Side-chain replacements in a nanobody against a bacterial cytoplasmic protein

The target is a bacterial cytoplasmic protein, or possibly one domain of it. Its binding site lies mostly on β-strands and mixes hydrophobic and polar side chains. The binder is a 126-residue nanobody, numbered sequentially along its chain rather than by an antibody scheme. All structures here are modeled, so every binding effect is a prediction rather than a measurement.

Target sequence: MLSGYSFAQDAVKVDPKHYKVEFENDQVRVLRITYASGEQGVMHSHPEGVVIFLSDAIGKLTHPDGKTDTLDVKKGFVTWAPATTHQGENIGAKPFEVIQVEMKDK

Starting nanobody: QVQLVESGGGLVQAGGSLRLSCAVSGRTFSRTAMGWFRQAPGKEREFVAGISADDLGTYVADSAKGRFTISRDNAKNSVYLQMDSLKPEDTALYYCAADRNEYFWGSPPEEYYAYWGQGTQVTVSS

The two are predicted to dock like this:
């Protein structure tokens, strides 16, 4: 049973080009996320937290089962995000920038 | 109490268009993220499109990309799904859903949606 268990891949470890630590304490880890136009990231996981878009973003999200969604958000979008595993891609014409506040277990 | 009422379904020829509406009552609509799901006979319910409470973000499933557009009108407490270039495989019962006071993200699990409508049938003939 455990051999079929797939562990979440930490974004900063597997995709350090796009996911960088802004700061970290016992309660949260805050990532600054940047994608240039046309860049594709690496499949990774996040714990639940808050996502804040510092720019407009047109992205493609690919899920572990291969299905994709198209994200189209405006600068200033803020949302709670559940724990998730996905691969991101900037399919827009401009770079985008995001802050993600990952919640830690206490 | 939250109530969601879908309308606008019906029978349409392949290549045609329909606009689904979902009227929301019983809570502050402007603070509620909304989604559309569908279920074809013998299949699991699947995400179609979602829109943030503040209308700053949308998500669209790959199967609907380029054909379906989600929008909202906070003055009318309504969310819409414009469905263009319809195909027989779009035949399904279409549900409107509202979140649990949390934003959903991409194709979130159904458990993040606390409130569901009864559905409106869309049938696309060849």
């Amino acid at each position: 049973m455990l051999s079929g268990y797939s562990f979440a891949q930490d974004a900063v470890k597997v995709d350090p080009k796009h996911y960088k630590v802004e700061f970290e304490n016992d309660q949260v880890r805050v990532l600054r996320i940047t994608y240039a136009s046309g860049e594709q990231g690496v499949m990774h996981s996040h714990p639940e937290g808050v996502v804040i878009f510092l720019s407009d973003a047109i992205g493609k999200l690919t899920h572990p089962d291969g299905k994709t969604d198209t994200l189209d958000v405006k600068k200033g979008f803020v949302t709670w995000a559940p724990a998730t595993t996905h691969q991101g891609e900037n399919i827009g014409a401009k770079p985008f920038e995001v802050i993600q506040v990952e919640m830690k277990d206490k | 109490q939250v109530q969601l009422v879908e309308s606008g379904g019906g029978l349409v020829q392949a290549g045609g268009s329909l606009r689904l509406s979902c009227a929301v009552s019983g809570r502050t609509f402007s603070r509620t993220a909304m989604g559309w799901f569908r279920q074809a006979p013998g299949k699991e319910r699947e995400f179609v499109a979602g829109i943030s409470a503040d209308d700053l973000g949308t998500y669209v499933a790959d199967s609907a990309k380029g054909r379906f557009t989600i929008s909202r009108d906070n003055a009318k407490n309504s969310v819409y799904l414009q469905m263009d270039s319809l195909k027989p495989e779009d035949t399904a019962l279409y549900y409107c859903a509202a979140d649990r006071n949390e934003y959903f993200w991409g194709s979130p699990p159904e458990e993040y949606y606390a409130y569901w409508g009864q559905g409106t049938q869309v049938t696309v003939s060849s």

At the outset, nanobody Leu56, Thr58, Val60 and Asp62, in and just beyond the CDR2 loop, form backbone hydrogen bonds with target Lys74, Asp72, Thr70 and Thr68, respectively. The CDR3 loop adds aromatic packing. Every replacement below is made in the nanobody, and each mutant is compared with the baseline, the best design so far.

1. Put simply, Asp54Asn, Pro108Ser and Tyr112Asp together leave predicted binding about as before, and the baseline stands. Position 54 in CDR2 only grazes target Phe77 either way, and position 108 in CDR3 has no lasting contact. Position 112 loses its packing on target Pro82, but nanobody Tyr103 takes up that contact, perhaps compensating.

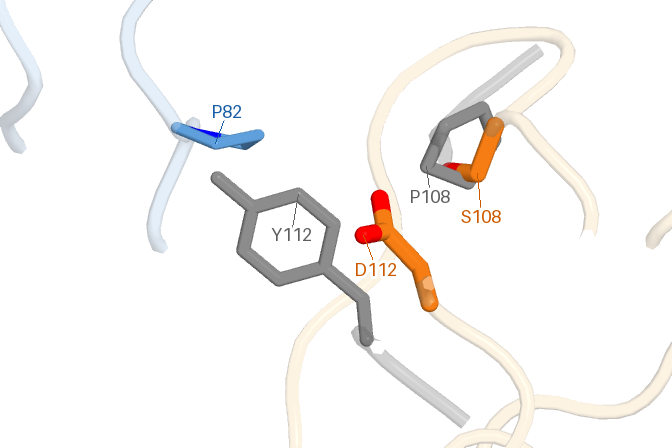
Tyr112Asp and Pro108Ser with target Pro82, showing old side chains in gray, new ones in orange and target residues in blue. Dashes in these pictures mark polar contacts in a single prediction; the discussion ignores those that don't recur across predictions.

2. By the model's reckoning, Leu56Met gives a stronger binder, which becomes the baseline. This CDR2 residue keeps its backbone bond to target Lys74 and its packing on Phe77, while its other packing shifts from Lys74 to Gly76. Nanobody Phe104 also gains packing on target Phe77 and a backbone hydrogen bond to Thr79. Unbranched, flexible methionine may fit this surface better than forked leucine.

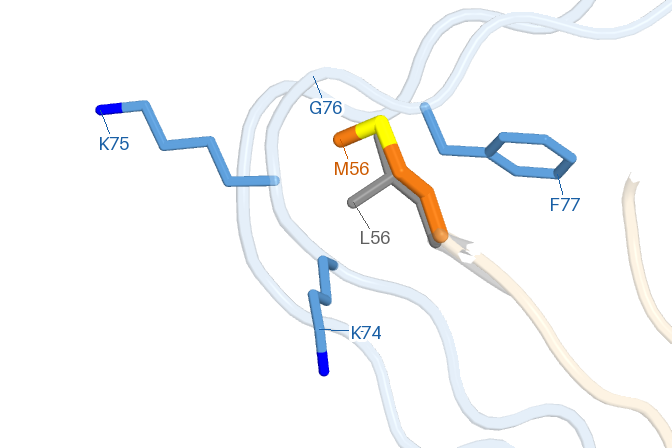
Leu56Met with target Lys74, Lys75, Gly76 and Phe77.

3. The mutant combining Met56Leu, Glu102Tyr and Phe104Tyr should bind far less avidly than the baseline and is discarded. It has no reliable modeled pose. In the baseline, CDR3 residues Glu102 and Phe104 both lie by target Thr79. Restoring leucine undoes the previous gain, and the tyrosines may add unwelcome bulk, but the effects cannot be separated.

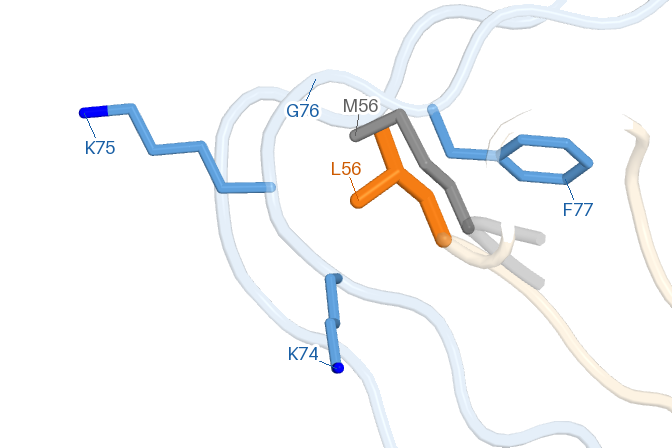
Met56Leu with target Lys74 to Phe77, the mutant superimposed on the earlier pose.

4. The Ser52Ala, Ser107Arg and Tyr112Ser mutant brings no predicted gain or loss to speak of, so the baseline stays. Ala52 in CDR2 packs on target Phe77 as serine does, while Ser112 loses contact with Pro82. In CDR3, Arg107 trades hydrogen bonds to target Asp69 for a salt bridge and packs on His63 and Lys67. The positive charge of that lysine may offset the attraction.

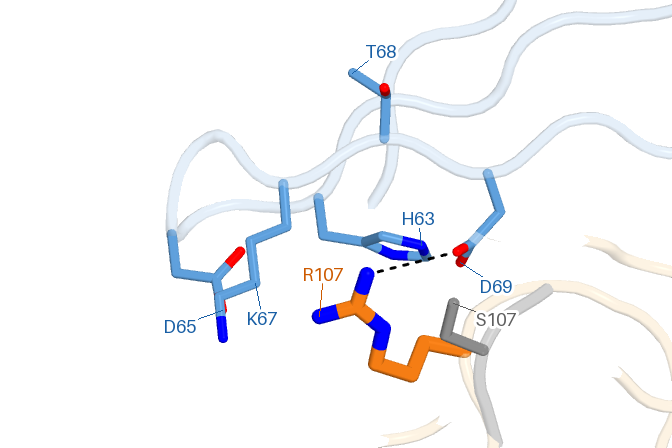
Ser107Arg with target His63, Asp65, Lys67 and Asp69.

5. Phe104Ser leaves the nanobody's predicted grip about the same and is not retained. Position 104 loses its packing on target Phe77 and its bond to Thr79. Neighboring Trp105 now packs on both, although it leaves target His86, and nanobody Ser107 releases Asp69. CDR3 apparently rearranges to cover for the missing ring.

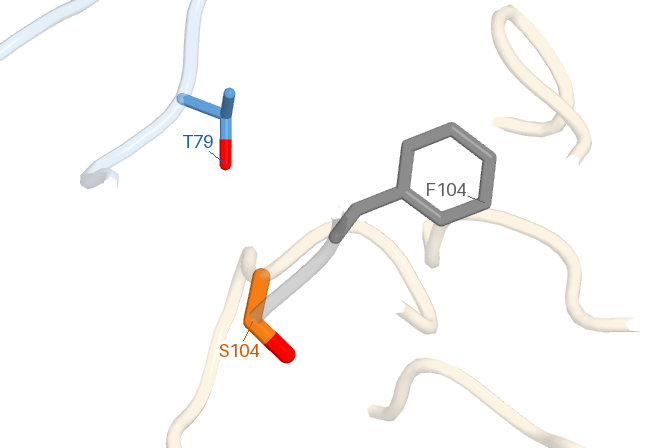
Phe104Ser with target Thr79, the old binder superimposed on the new pose.

6. In the model, Trp105Phe binds about as well as the baseline, which is unchanged. The smaller CDR3 ring still packs on target Phe53, Ala81 and His86, but no longer on Val51 or Thr84. A single aromatic ring seems sufficient for this largely hydrophobic patch.

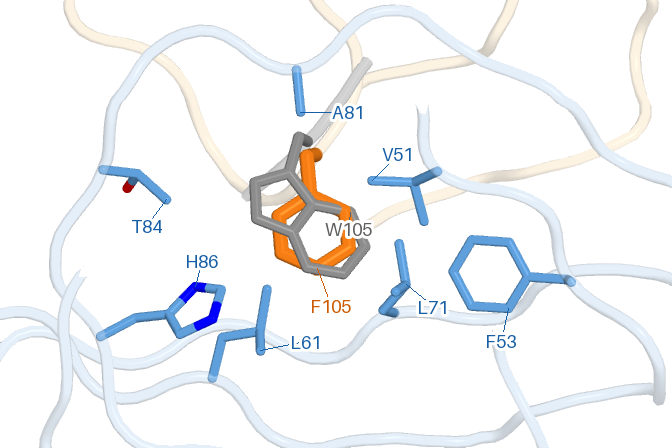
Trp105Phe with target Val51, Phe53, Ala81, Thr84 and His86.

7. The Tyr59Pro mutant should bind far more weakly and is set aside. Tyr59 in CDR2 packs on target Leu61 and Leu71, whereas the mutant cannot be placed with confidence. Losing the ring probably removes important hydrophobic cover. Proline may also distort the backbone between nanobody Thr58 and Val60, which pair with the target strand.

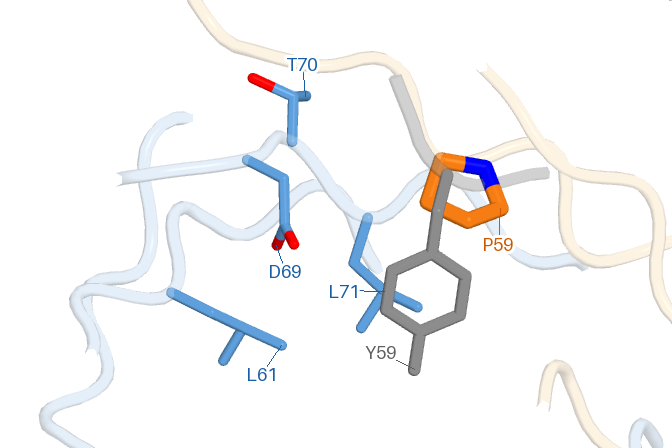
Tyr59Pro with target Leu61 and Leu71, the mutant superimposed on the earlier pose.

8. The Phe104Asn, Ser107Lys and Tyr112Asp mutant is predicted to bind far worse and is dropped. These CDR3 positions touch target Phe77 and Thr79, Asp69, and Pro82, respectively, in the baseline, but the mutant has no dependable pose. Each position has tolerated a change before, so either these particular side chains or their combination may be responsible.

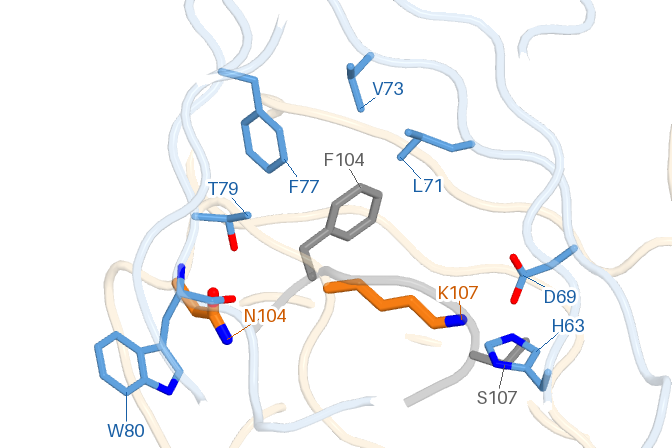
Ser107Lys and Phe104Asn with target His63, Asp69, Phe77 and Thr79, the mutant superimposed on the earlier pose.

9. Gly106Leu leaves predicted binding much as it is, and glycine stays. Where this CDR3 glycine only brushes target Leu61 and Asp69, leucine packs on Leu61 and His86. Nanobody Ser107 loses its backbone hydrogen bond to target Asp69, which may cancel the benefit.

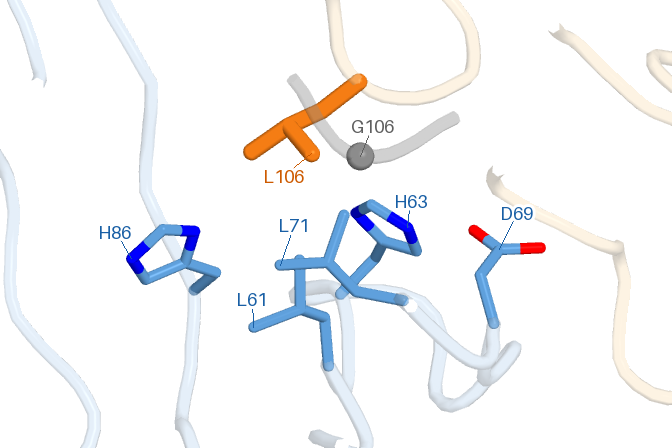
Gly106Leu with target Leu61, Asp69 and His86.

10. By the model's reckoning, Met56Phe, Gly57Ala and Tyr103Phe together make a stronger binder, the new baseline. In CDR2, Phe56 lies along target Lys74 to Phe77, and the methyl group of Ala57 packs on Val73 and Phe77. In CDR3, Tyr103 rests on target Pro82, whereas Phe103 packs on Val51, Phe53, Leu71, Phe77 and Thr79 and pairs its backbone with Trp80. Lacking a hydroxyl, it may be easier to bury. Nanobody Trp105 also reaches target Val98 and hydrogen-bonds to Gln100, while Phe104 loses its bond to Thr79. No single replacement can be credited.

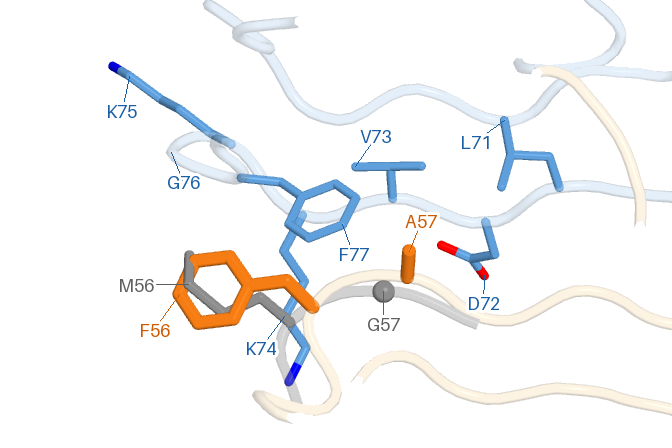
Met56Phe and Gly57Ala with target Val73, Lys74, Lys75, Gly76 and Phe77.

11. The Tyr59Asp mutant should bind far less avidly and is rejected. Tyrosine packs on target Leu71, but aspartate yields no trustworthy pose. A short, charged side chain is a poor partner for leucine. Together with the proline result, this suggests that the ring itself matters.

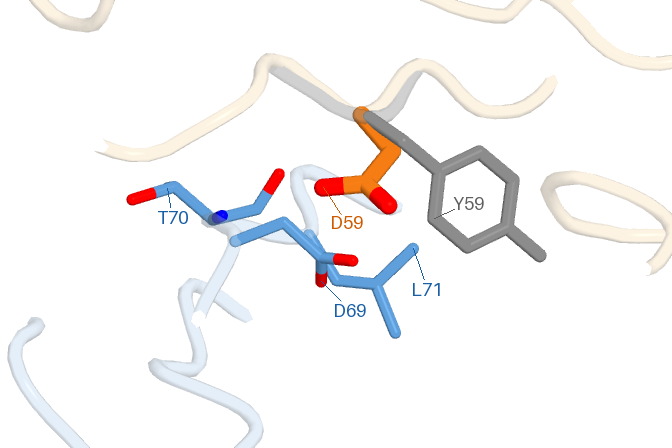
Tyr59Asp with target Asp69, Thr70 and Leu71, the mutant superimposed on the earlier pose.

12. The Ser52His mutant has much weaker predicted binding and is dropped. Histidine still packs on target Phe77, but nanobody Asp54 leaves that ring, and Trp105 loses its contacts with target Val98 and Gln100. The larger side chain may crowd the interface and displace both loops.

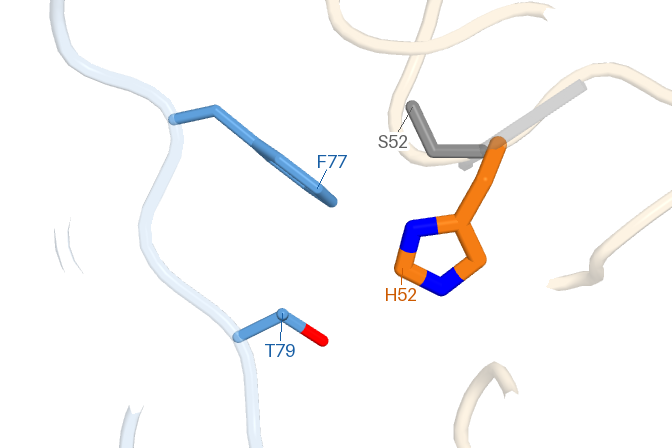
Ser52His with target Phe77 and Thr79.

13. Asp55Trp, Phe103His and Gly106Ala together are predicted to loosen binding greatly, and none is kept. No credible pose emerges. The changes remove a salt bridge from CDR2 Asp55 to target Lys74, put a more polar ring where Phe103 meets hydrophobic residues, and add a methyl group near target Leu61. Their shares in the loss are unknown.

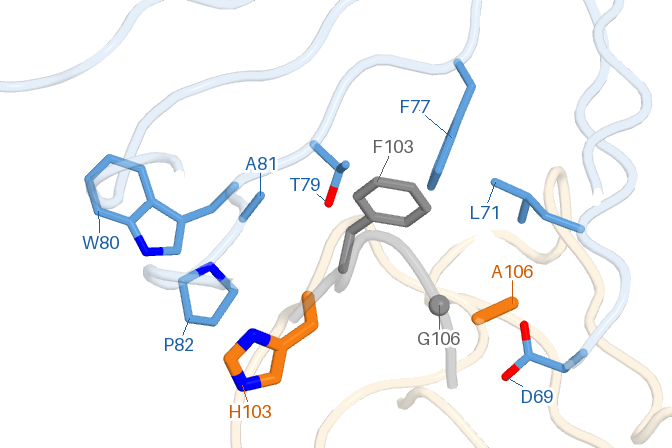
Phe103His and Gly106Ala with target Asp69, Leu71, Phe77 and Thr79, the mutant superimposed on the earlier pose.

14. The model rates Ser107Tyr about level with the baseline, which stands. Tyrosine keeps the backbone hydrogen bond to target Asp69 and replaces the side-chain bond with packing. Nanobody Glu102 slips off target Trp80. Position 107 evidently has room for a large residue but gains little from it.

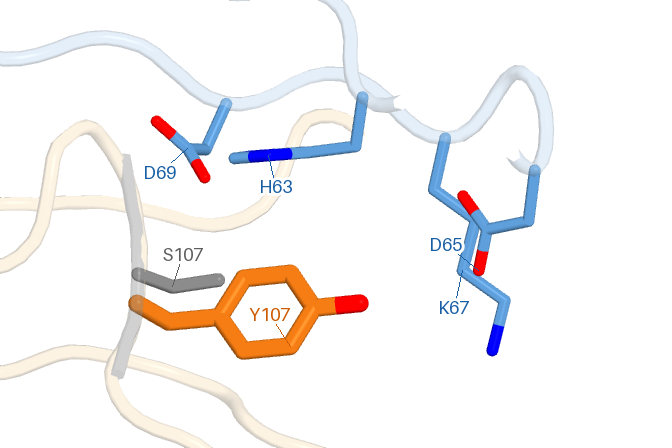
Ser107Tyr with target His63, Asp65, Lys67 and Asp69.

15. The Ser52Ile mutant should bind far less tightly and is discarded. Isoleucine packs on target Phe77, as nanobody Ala53 now does, but Asp54 loses that contact. Nanobody Asp62 loses its backbone pairing with target Thr68, though another hydrogen bond links them. As with histidine, bulk seems to be the difficulty, even in a hydrophobic side chain.

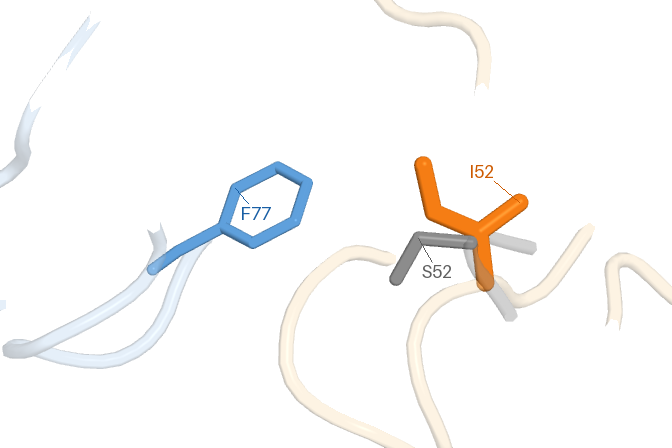
Ser52Ile with target Phe77.

16. The Phe103Thr mutant shows no real predicted gain or loss, so phenylalanine stays. Threonine packs on target Phe77 and Thr79 and forms a backbone hydrogen bond to the latter, but gives up Val51, Phe53, Leu71 and the pairing with Trp80. Nanobody Trp105 shifts from target Val98 and Gln100 to Ala81. The ring's extensive packing thus appears dispensable, perhaps because CDR3 can settle in another way.

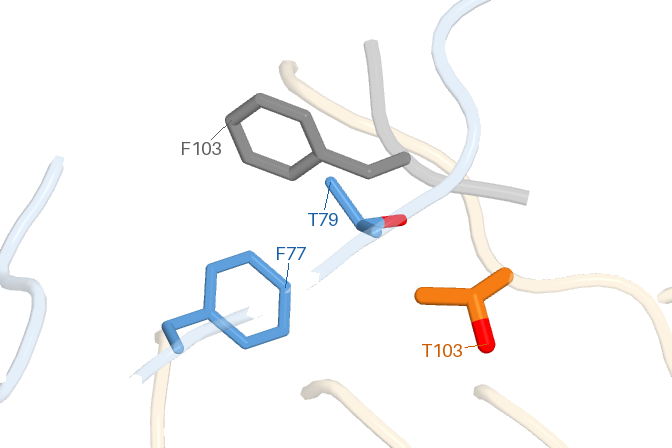
Phe103Thr with target Phe77 and Thr79, the old binder superimposed on the new pose.

17. Put simply, Phe56Met tightens predicted binding, and this mutant becomes the baseline. Methionine keeps the backbone bond to target Lys74 and the packing on Lys74, Gly76 and Phe77. It loses Lys75, and nanobody Glu102 leaves target Trp80. Contacts alone do not explain the gain, but a flexible chain may fit better than a rigid ring.

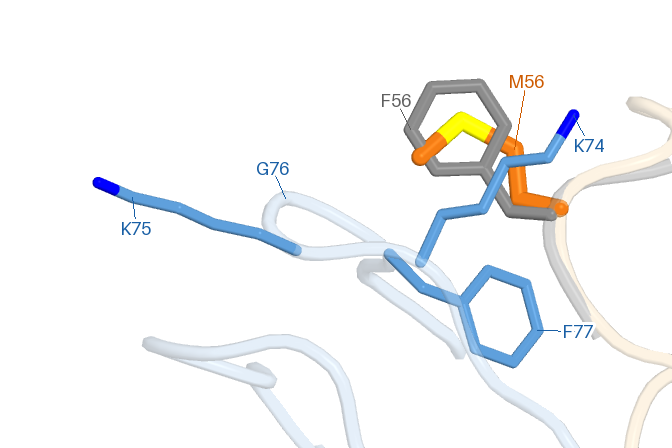
Phe56Met with target Lys74, Lys75, Gly76 and Phe77.

18. By the model's reckoning, Ser52Ala gives a weaker binder, and serine is retained. Both residues pack on target Phe77. Nanobody Trp105 exchanges packing on target Gln100 for Leu61, and Glu102 regains Trp80, shifts that do not clearly explain the loss. The serine hydroxyl may help shape the loop, although mutant 4 carries alanine without a net penalty in a different setting.

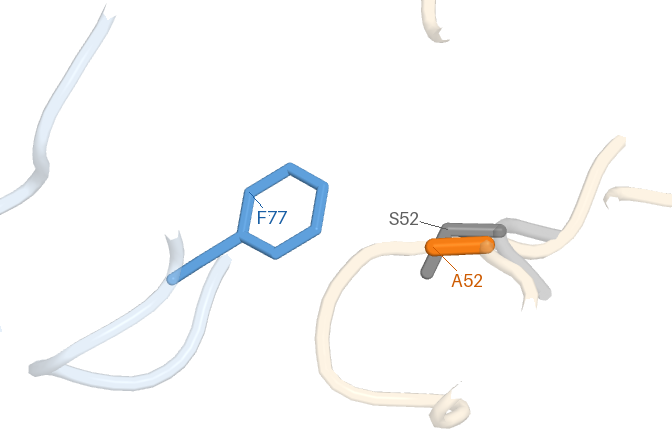
Ser52Ala with target Phe77.

The best design overall is mutant 17, which differs from the start by Leu56Met, Gly57Ala and Tyr103Phe. It has a confidently modeled interface and is predicted to bind far better than the starting nanobody.

Final nanobody: QVQLVESGGGLVQAGGSLRLSCAVSGRTFSRTAMGWFRQAPGKEREFVAGISADDMATYVADSAKGRFTISRDNAKNSVYLQMDSLKPEDTALYYCAADRNEFFWGSPPEEYYAYWGQGTQVTVSS

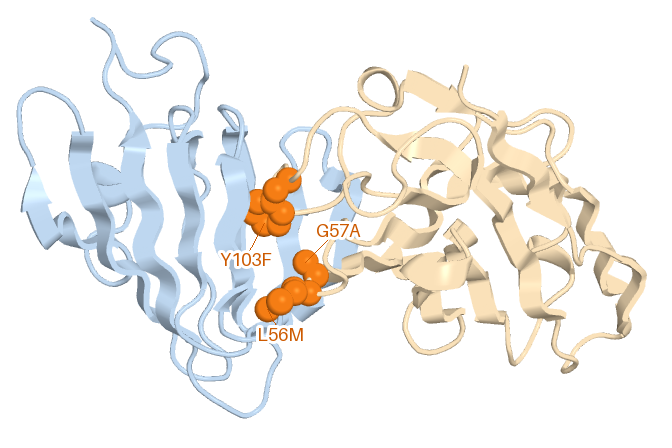
The final complex, with the target in pale blue, the nanobody in pale orange and side chains that differ from the start as orange spheres.

The predictions favor a binder that pairs the backbone of positions 56, 58 and 60 with target Lys74, Asp72 and Thr70 and packs closely around target Phe77. They prefer small serine at 52, flexible methionine over leucine or phenylalanine at 56, and tyrosine at 59 against target Leu71. Ala57 and Phe103 are favored as a pair, although threonine serves about as well at 103.

In CDR3, either tryptophan or phenylalanine at 105 covers target Phe53 and His86. Positions 104, 106, 107 and 112 tolerate some changes without predicted benefit. The predictions argue against bulky residues at 52 and against proline or aspartate at 59. They also call for caution in combining CDR3 replacements, even at positions that seem tolerant.